User: The target is a FLYWCH domain containing protein from Trichuris.

Target sequence: MAHSMSERNREKFFHNGYMYTFDKFDYSKTIKFWRCDKRYALGCKARIHTSIVTNEVINQVNDHSHNGDPAKIEVAAFRANVKRRAAETQNTPAEIIKEACECISPEVKRQLPNSDALKKIIKRKRASMQSPQK

Starting binder: SLLEEMTLQEAEDLLGYFREWLRAGADLEAFERIYARMPRVIRERFSAPRIYDFFAEYEDDVEDMIKEEIRRKRRQQ

The two are predicted to dock like this:
Amino acid sequence: MAHSMSERNREKFFHNGYMYTFDKFDYSKTIKFWRCDKRYALGCKARIHTSIVTNEVINQVNDHSHNGDPAKIEVAAFRANVKRRAAETQNTPAEIIKEACECISPEVKRQLPNSDALKKIIKRKRASMQSPQK
Amino acid sequence: SLLEEMTLQEAEDLLGYFREWLRAGADLEAFERIYARMPRVIRERFSAPRIYDFFAEYEDDVEDMIKEEIRRKRRQQ
Repeated sequence: MAHSMSERNREKFFHNGYMYTFDKFDYSKTIKFWRCDKRYALGCKARIHTSIVTNEVINQVNDHSHNGDPAKIEVAAFRANVKRRAAETQNTPAEIIKEACECISPEVKRQLPNSDALKKIIKRKRASMQSPQK
Repeated sequence: SLLEEMTLQEAEDLLGYFREWLRAGADLEAFERIYARMPRVIRERFSAPRIYDFFAEYEDDVEDMIKEEIRRKRRQQ
């Protein structure tokens, strides 16, 4: 389900079972401020800060007003693995997906995008690395 | 924290500046114009980065945080 119109295309960050959407930079543009993605739907006021240089979480503000989803941690790791292999290898999308799926639990598999959606993720990642002309 | 270091009057003034910032679009350019109009004594005690980062980091909660601190300071005289 879509969030607010102003946050529709915002960058996302996953941390400790929770998803966040980008809000804004700090004054010096060295830190990103992020909001819990459930802010609109549930009123969750949790926020984190990440360093632009290290991409690590350096602060957390407020507790989440809902539980995290441990399977989302593994789904996020799976998607990151697929994107990394798309960038680093010339393996076919089918090969990348098969290898990434070898050690994931049934619960994680239920939350994964389907095979066609995963292939599109791989193709989009590869296309973005080549900076395609319009 | 920023709010704890402020006097009661400074916190009350800050609430007004925050509301003005929201009305002006809540961006850095709007903030810089508002900060330049703050009294010199405030600007010397509290830097633009410090106030801006408070506004931007907490945005939706800032008004409530300032109001809560104002109440706390009033109870402590």

Reply: All structures and binding effects discussed here are computed predictions, not measurements.

User: What does E59Y do to the binder?

Reply: It is expected to help, and becomes the current lead. The starting design has no reliable pose, whereas Tyr59, in the binder's fourth helix, rests against the target's Lys24. A ring can suit lysine's long hydrocarbon stem, but with no earlier pose to compare, that explanation is tentative.

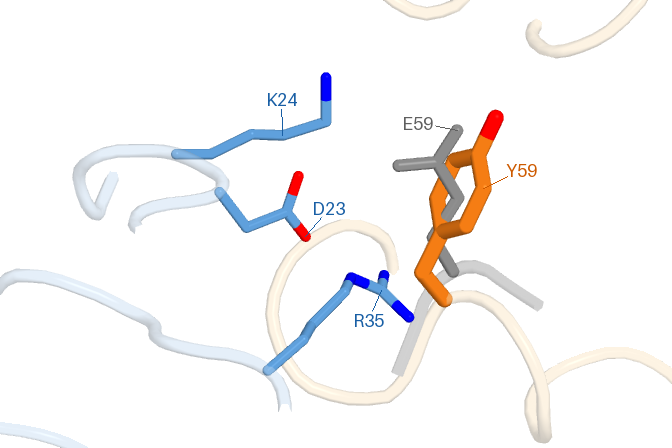
E59Y near the target's Asp23, Lys24 and Arg35, with the old side chain gray, the new one orange and target residues blue. Each close-up shows one of several predicted models, with close polar atoms joined by dashes; the text counts only contacts that most of the models share.

User: What about adding Y52W/Y59F?

Reply: The pair is expected to help and is carried forward. In the same helix, Tyr52 touches only the target's Tyr27, while the larger Trp52 also reaches Lys24 and Asp26 and hydrogen-bonds to the Phe25 backbone. Phe59 stays against Lys24. The binder's Asp60 loses its salt bridge to Arg39 and sits near the like-charged Asp23. Neither mutation can take the credit alone.

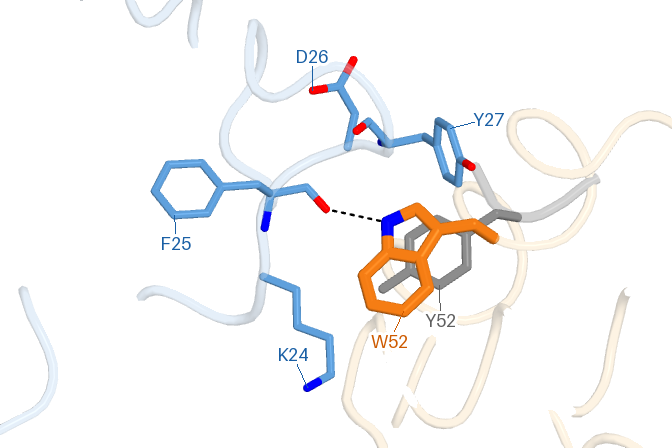
Y52W beside the target's Lys24, Phe25, Asp26 and Tyr27.

User: And E57A?

Reply: This is expected to help greatly, making it the current lead. Glu57, also in helix 4, lies against the target's Phe33 and His49, hydrogen-bonding to His49 and, through its backbone, to Arg47. Ala57 keeps the Phe33 contact and bonds to His49 through its backbone. The binder's Asp60 now leaves Asp23 and forms salt bridges with Arg39 and Arg47, while Phe59 meets Arg47. The shorter side chain probably lets the helix settle into better charge pairing.

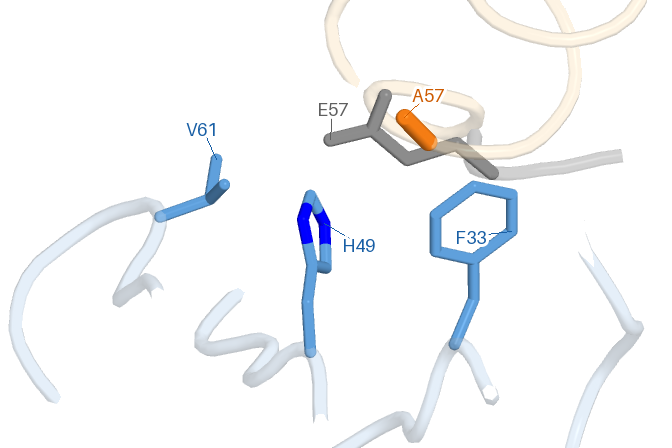
E57A with the target's Phe33, His49 and Val61.

User: How does E29I/D53N/A57F fare?

Reply: It is expected to hurt badly, leaving no reliable pose. In the current lead, Glu29 in helix 2 has no lasting target contact, and Asp53 hydrogen-bonds to the target's Tyr27 backbone. A phenyl ring may crowd the spot where Ala57 meets Phe33, though the three mutations cannot be separated.

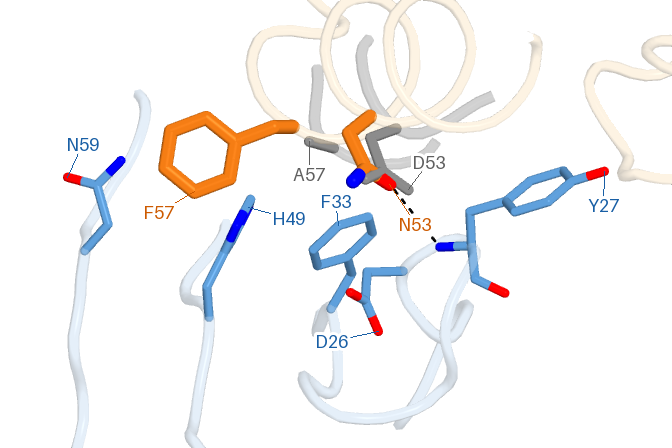
A57F and D53N near the target's Asp26, Tyr27, Phe33 and His49.

User: What happens with A26N/A56L/A57R?

Reply: Together they are expected to hurt a great deal. Asn26, in a binder loop, adds a hydrogen bond to the target's Lys24, and Leu56 keeps alanine's contacts with Lys24 and Phe33. Arg57 touches His49 but loses Phe33 and the backbone bond, while the binder's Trp21 and Tyr58 lose contacts too. Added bulk may displace the helix.

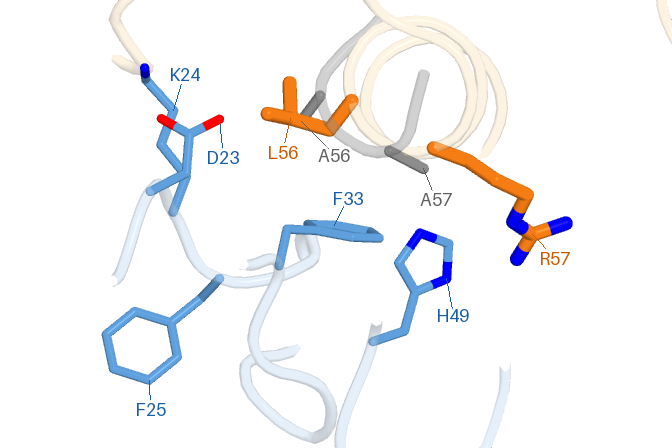
A56L and A57R by the target's Lys24, Phe33 and His49.

User: What about D27Y/D60E?

Reply: They are expected to hurt considerably. Binder loop position 27 makes no lasting contact either way. Asp60 pairs with the target's Arg39 and Arg47. The longer Glu60 retains the Arg47 salt bridge and hydrogen-bonds to Tyr40, but comes close to negative Asp23. The Ala57 bond to His49 also goes, suggesting that length matters here as well as charge.

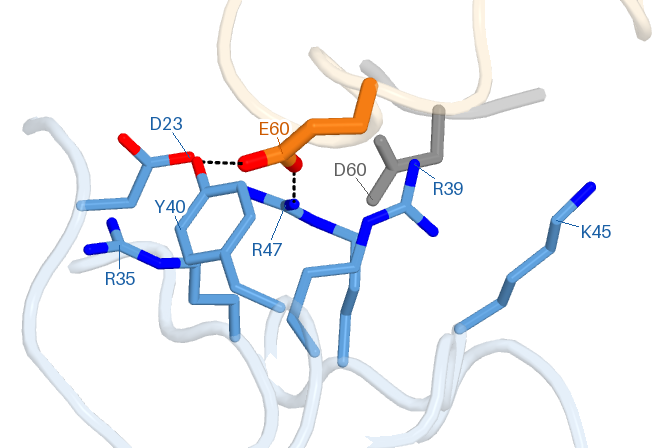
D60E among the target's Asp23, Arg39, Tyr40 and Arg47.

User: And E29D/D60L?

Reply: This pair is also expected to hurt heavily. Binder position 29 still has no steady partner. Leu60 lies against the target's Arg39 and Tyr40 but cannot form salt bridges. The binder's Asp61 takes over both arginines, yet its bond to Asn62 and the Ala57 bond to His49 disappear. Moving the charge pairing along by one residue seems a poor substitute.

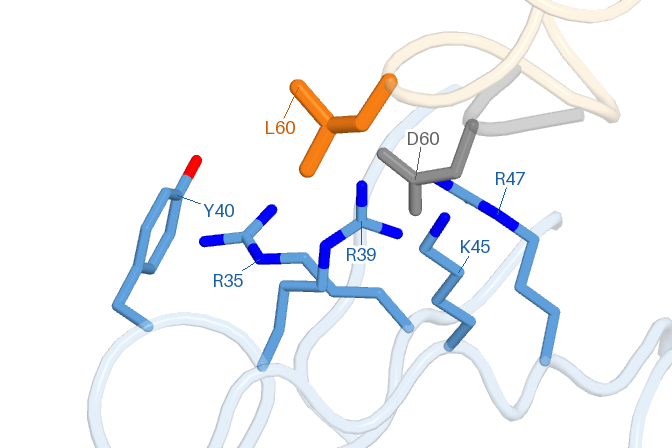
D60L among the target's Arg39, Tyr40, Lys45 and Arg47.

User: What does E32W/A48W/A57G do?

Reply: It is expected to hurt severely, and no dependable pose remains. In the current lead, Glu32 in helix 2 hydrogen-bonds to the target's Tyr27, and Ala48 in helix 4 touches it. Two tryptophans could crowd that ring, while Gly57 removes the methyl facing Phe33 and may loosen the helix. Any of these could be responsible.

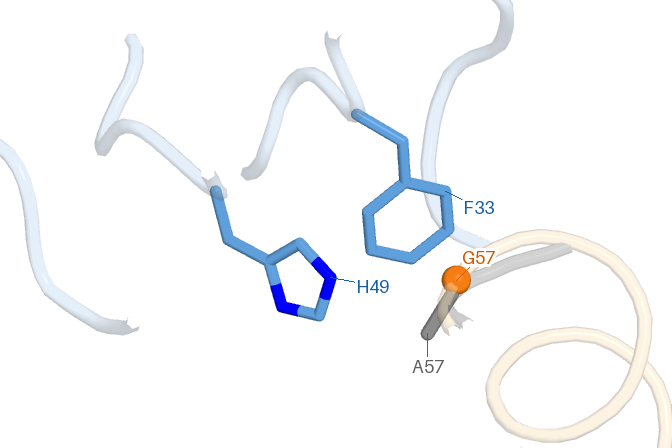
A57G beside the target's Phe33 and His49.

User: How about P49W/D53H/A56W?

Reply: These are expected to hurt greatly, again without a trustworthy pose. Pro49, Asp53 and Ala56 line one face of helix 4, meeting the target's Lys24, Asp26, Tyr27 and Phe33. Three aromatic side chains may be more than that face can accommodate.

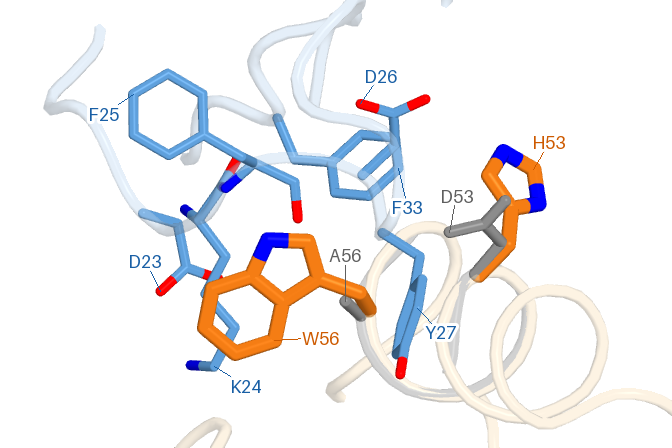
A56W and D53H, laid onto the earlier design's pose, near the target's Lys24, Asp26, Tyr27 and Phe33.

User: What does A57Q do alone?

Reply: It is expected to hurt. Gln57 makes the same contacts with the target's Phe33, His49 and Arg47 as Glu57, and the binder's Asp60 again loses both salt bridges and approaches Asp23. Since glutamine is neutral, this points to side-chain size, more than charge alone, as glutamate's drawback here.

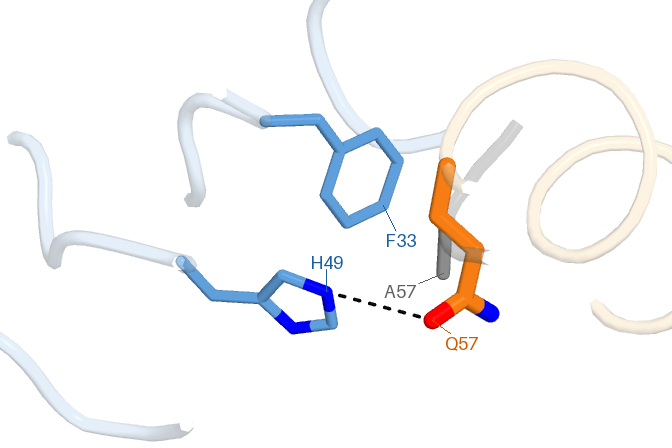
A57Q beside the target's Phe33 and His49.

User: And P49R?

Reply: That is expected to hurt too. Arg49 keeps proline's contact with the target's Tyr27 and adds a hydrogen bond to Ser28. Farther along the helix, however, Ala57 loses His49 and Phe59 loses Arg47. Compact, rigid proline may position the helix better.

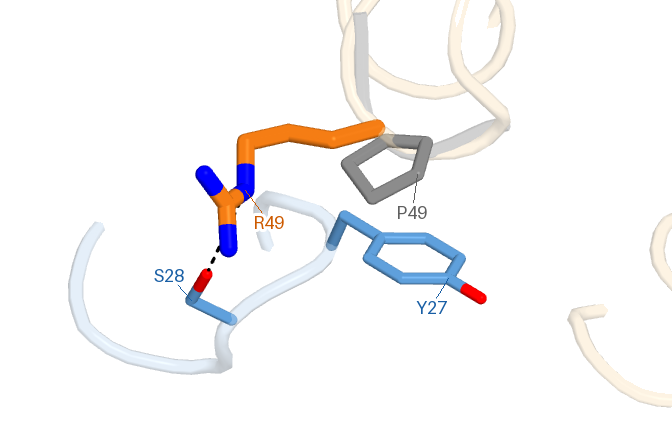
P49R with the target's Tyr27 and Ser28.

User: What about Y58D/F59Y?

Reply: The combination is expected to hurt substantially. Asp58 touches the target's Arg47 and Val61, but has no ring to lay against valine as Tyr58 does. Tyr59 leaves Arg47 for Asp23, Lys24 and a hydrogen bond to Arg35, and Ala57 loses its His49 bond. The helix appears to shift.

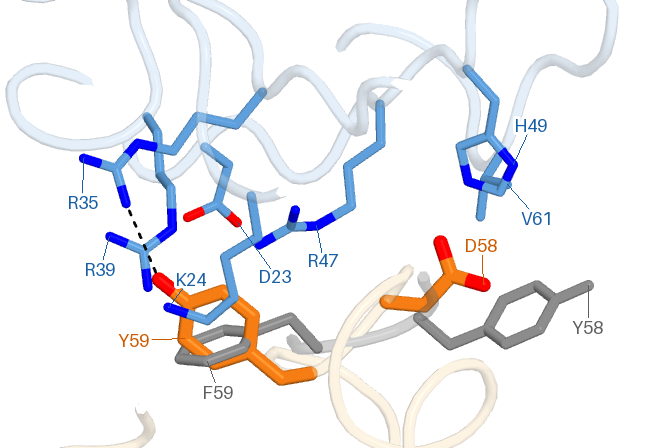
F59Y and Y58D near the target's Asp23, Lys24, Arg35, Arg47 and Val61.

User: How does A48L compare?

Reply: It is expected to make little difference, so the current lead stays. Leucine touches the target's Tyr27 as alanine does, while the binder's Glu32 loses its hydrogen bond to that residue. A somewhat larger nonpolar side chain seems tolerated.

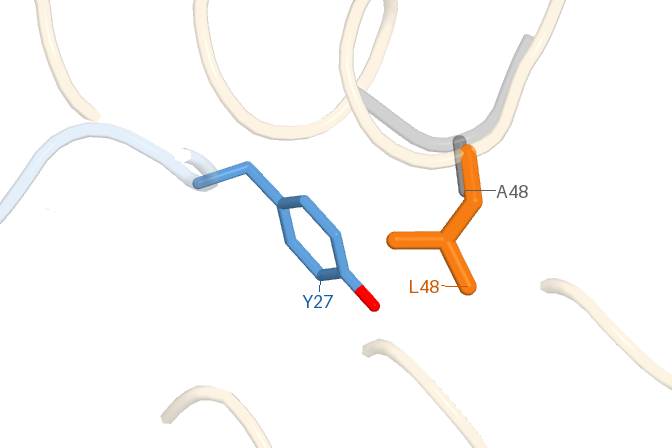
A48L against the target's Tyr27.

User: And A48E?

Reply: This one is expected to hurt sharply. Glu48 still touches the target's Tyr27, and Glu32 again loses its bond. But Ala57 also loses His49, Phe59 loses Arg47, and Asp60 nears Asp23, despite new salt bridges elsewhere. Given the leucine result, charge is a likelier cause than size.

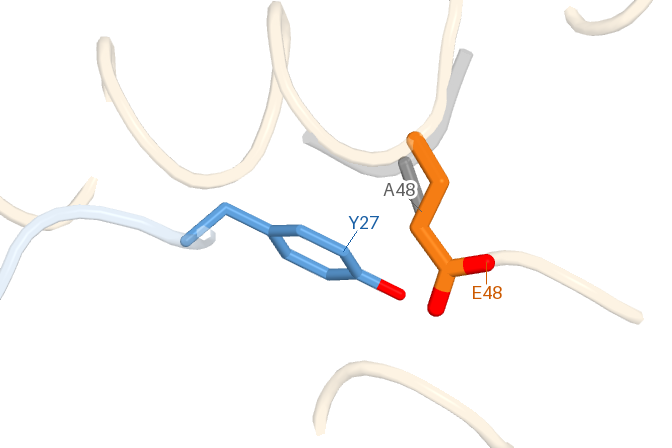
A48E against the target's Tyr27.

User: What does W52Y do?

Reply: It is expected to leave binding about the same, and is not kept. Tyr52 retains the target's Asp26 and Tyr27 but gives up Lys24 and the bond to Phe25. Tryptophan's extra contacts apparently add little in this setting.

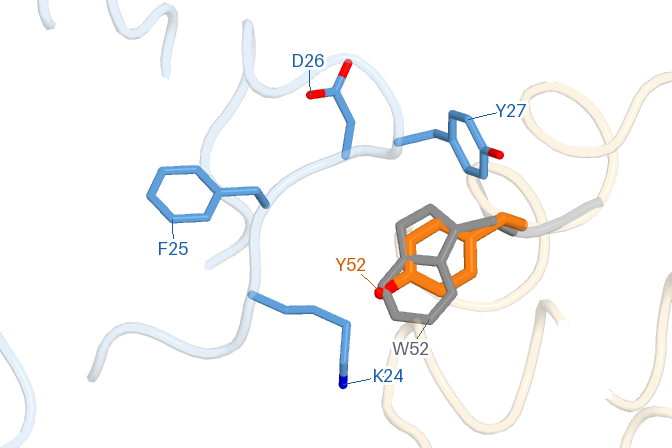
W52Y beside the target's Lys24, Phe25, Asp26 and Tyr27.

User: What about D53N/A57Y?

Reply: They are expected to hurt badly, with no reliable pose. Asn53 would remove a like-charge pairing with the target's Asp26, but Tyr57 puts a large ring beside Phe33 and His49. Crowding fits the other large residues at binder position 57, although D53N never appears alone and may contribute.

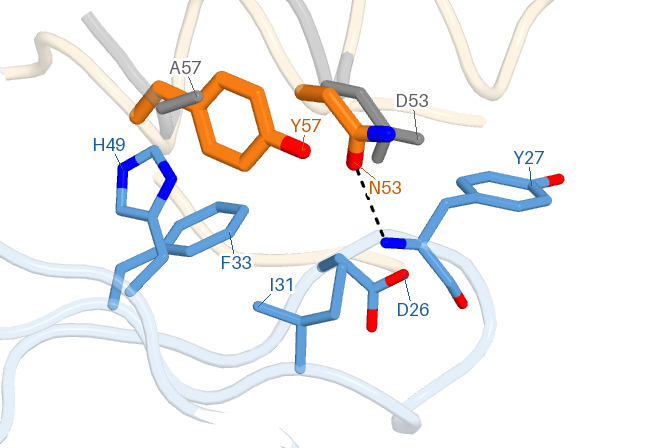
A57Y and D53N near the target's Asp26, Tyr27, Phe33 and His49.

User: And F59Y by itself?

Reply: It is expected to be roughly neutral, leaving the current lead in place. Either ring rests against the target's Arg47. This suggests that Y58D drives the loss in Y58D/F59Y.

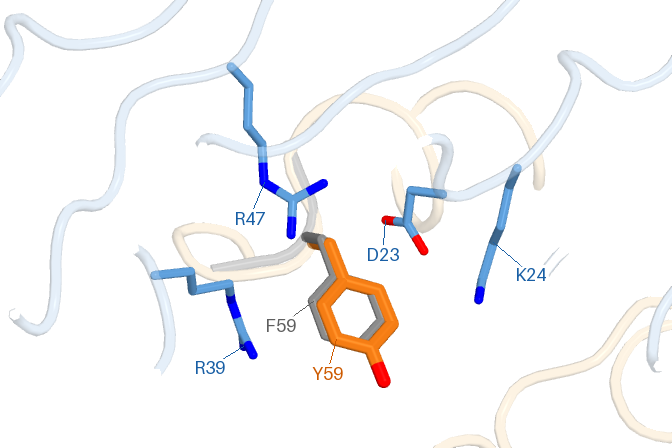
F59Y near the target's Asp23, Lys24, Arg39 and Arg47.

User: How does W52Y/F59E/D61N fare?

Reply: It is expected to help, and becomes the current lead. Tyr52 keeps the target's Asp26 and Tyr27, and Asn61 hydrogen-bonds to Asn62 as Asp61 does. Glu59 trades ring packing on Arg47 for salt bridges with Lys24 and Arg47, despite nearby Asp23. With W52Y neutral alone, those bridges plausibly explain the gain, though removing the neighboring charge at 61 may also matter.

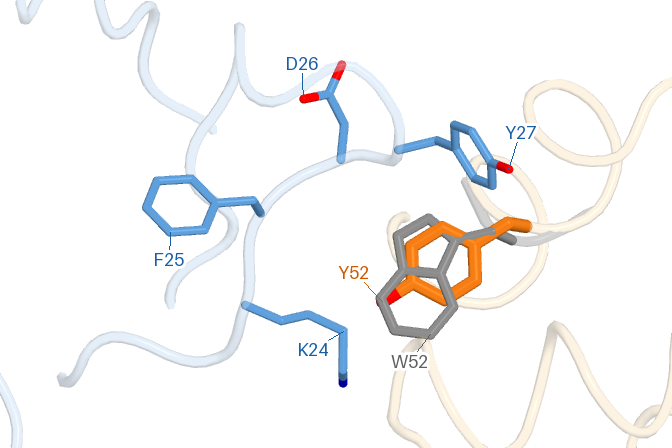
W52Y with the target's Lys24, Phe25, Asp26 and Tyr27.

User: Which design is best overall?

Reply: That last one, which has a confident pose and is predicted to bind far better than the start. Positions 52 and 59 are back to their original residues, so it differs only by E57A/D61N.

Final binder: SLLEEMTLQEAEDLLGYFREWLRAGADLEAFERIYARMPRVIRERFSAPRIYDFFAAYEDNVEDMIKEEIRRKRRQQ

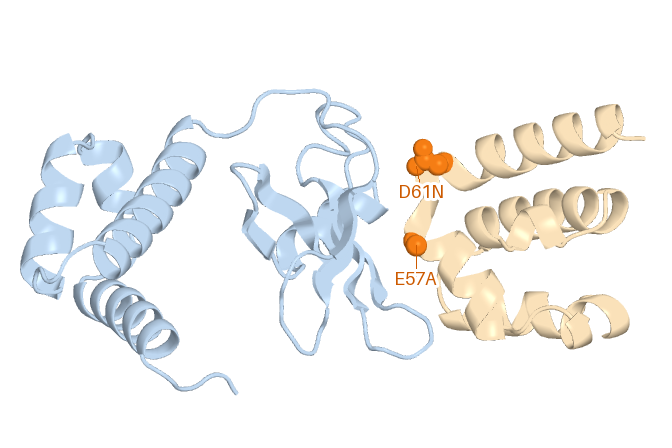
The final complex, with the target pale blue, the binder pale orange and side chains that differ from the start as orange spheres.

User: What does this target want from a binder?

Reply: The predictions favor helix 4 lying close against the target's strands and the Tyr27 loop. The clearest preference is alanine at binder position 57, touching Phe33 with its backbone bonded to His49. Beyond it, they favor Asp60 paired with Arg39 and Arg47, Glu59 paired with Lys24 and Arg47 (alongside Asn61), and Tyr58 against Val61. Around the target's Tyr27, they favor alanine or leucine at 48, proline at 49, and tyrosine or tryptophan at 52.

They disfavor longer side chains at 57, glutamate at 48, arginine at 49 and probably aspartate at 58. Replacing Asp60 or enlarging Ala56 also looks risky, though that evidence comes only from combined mutations.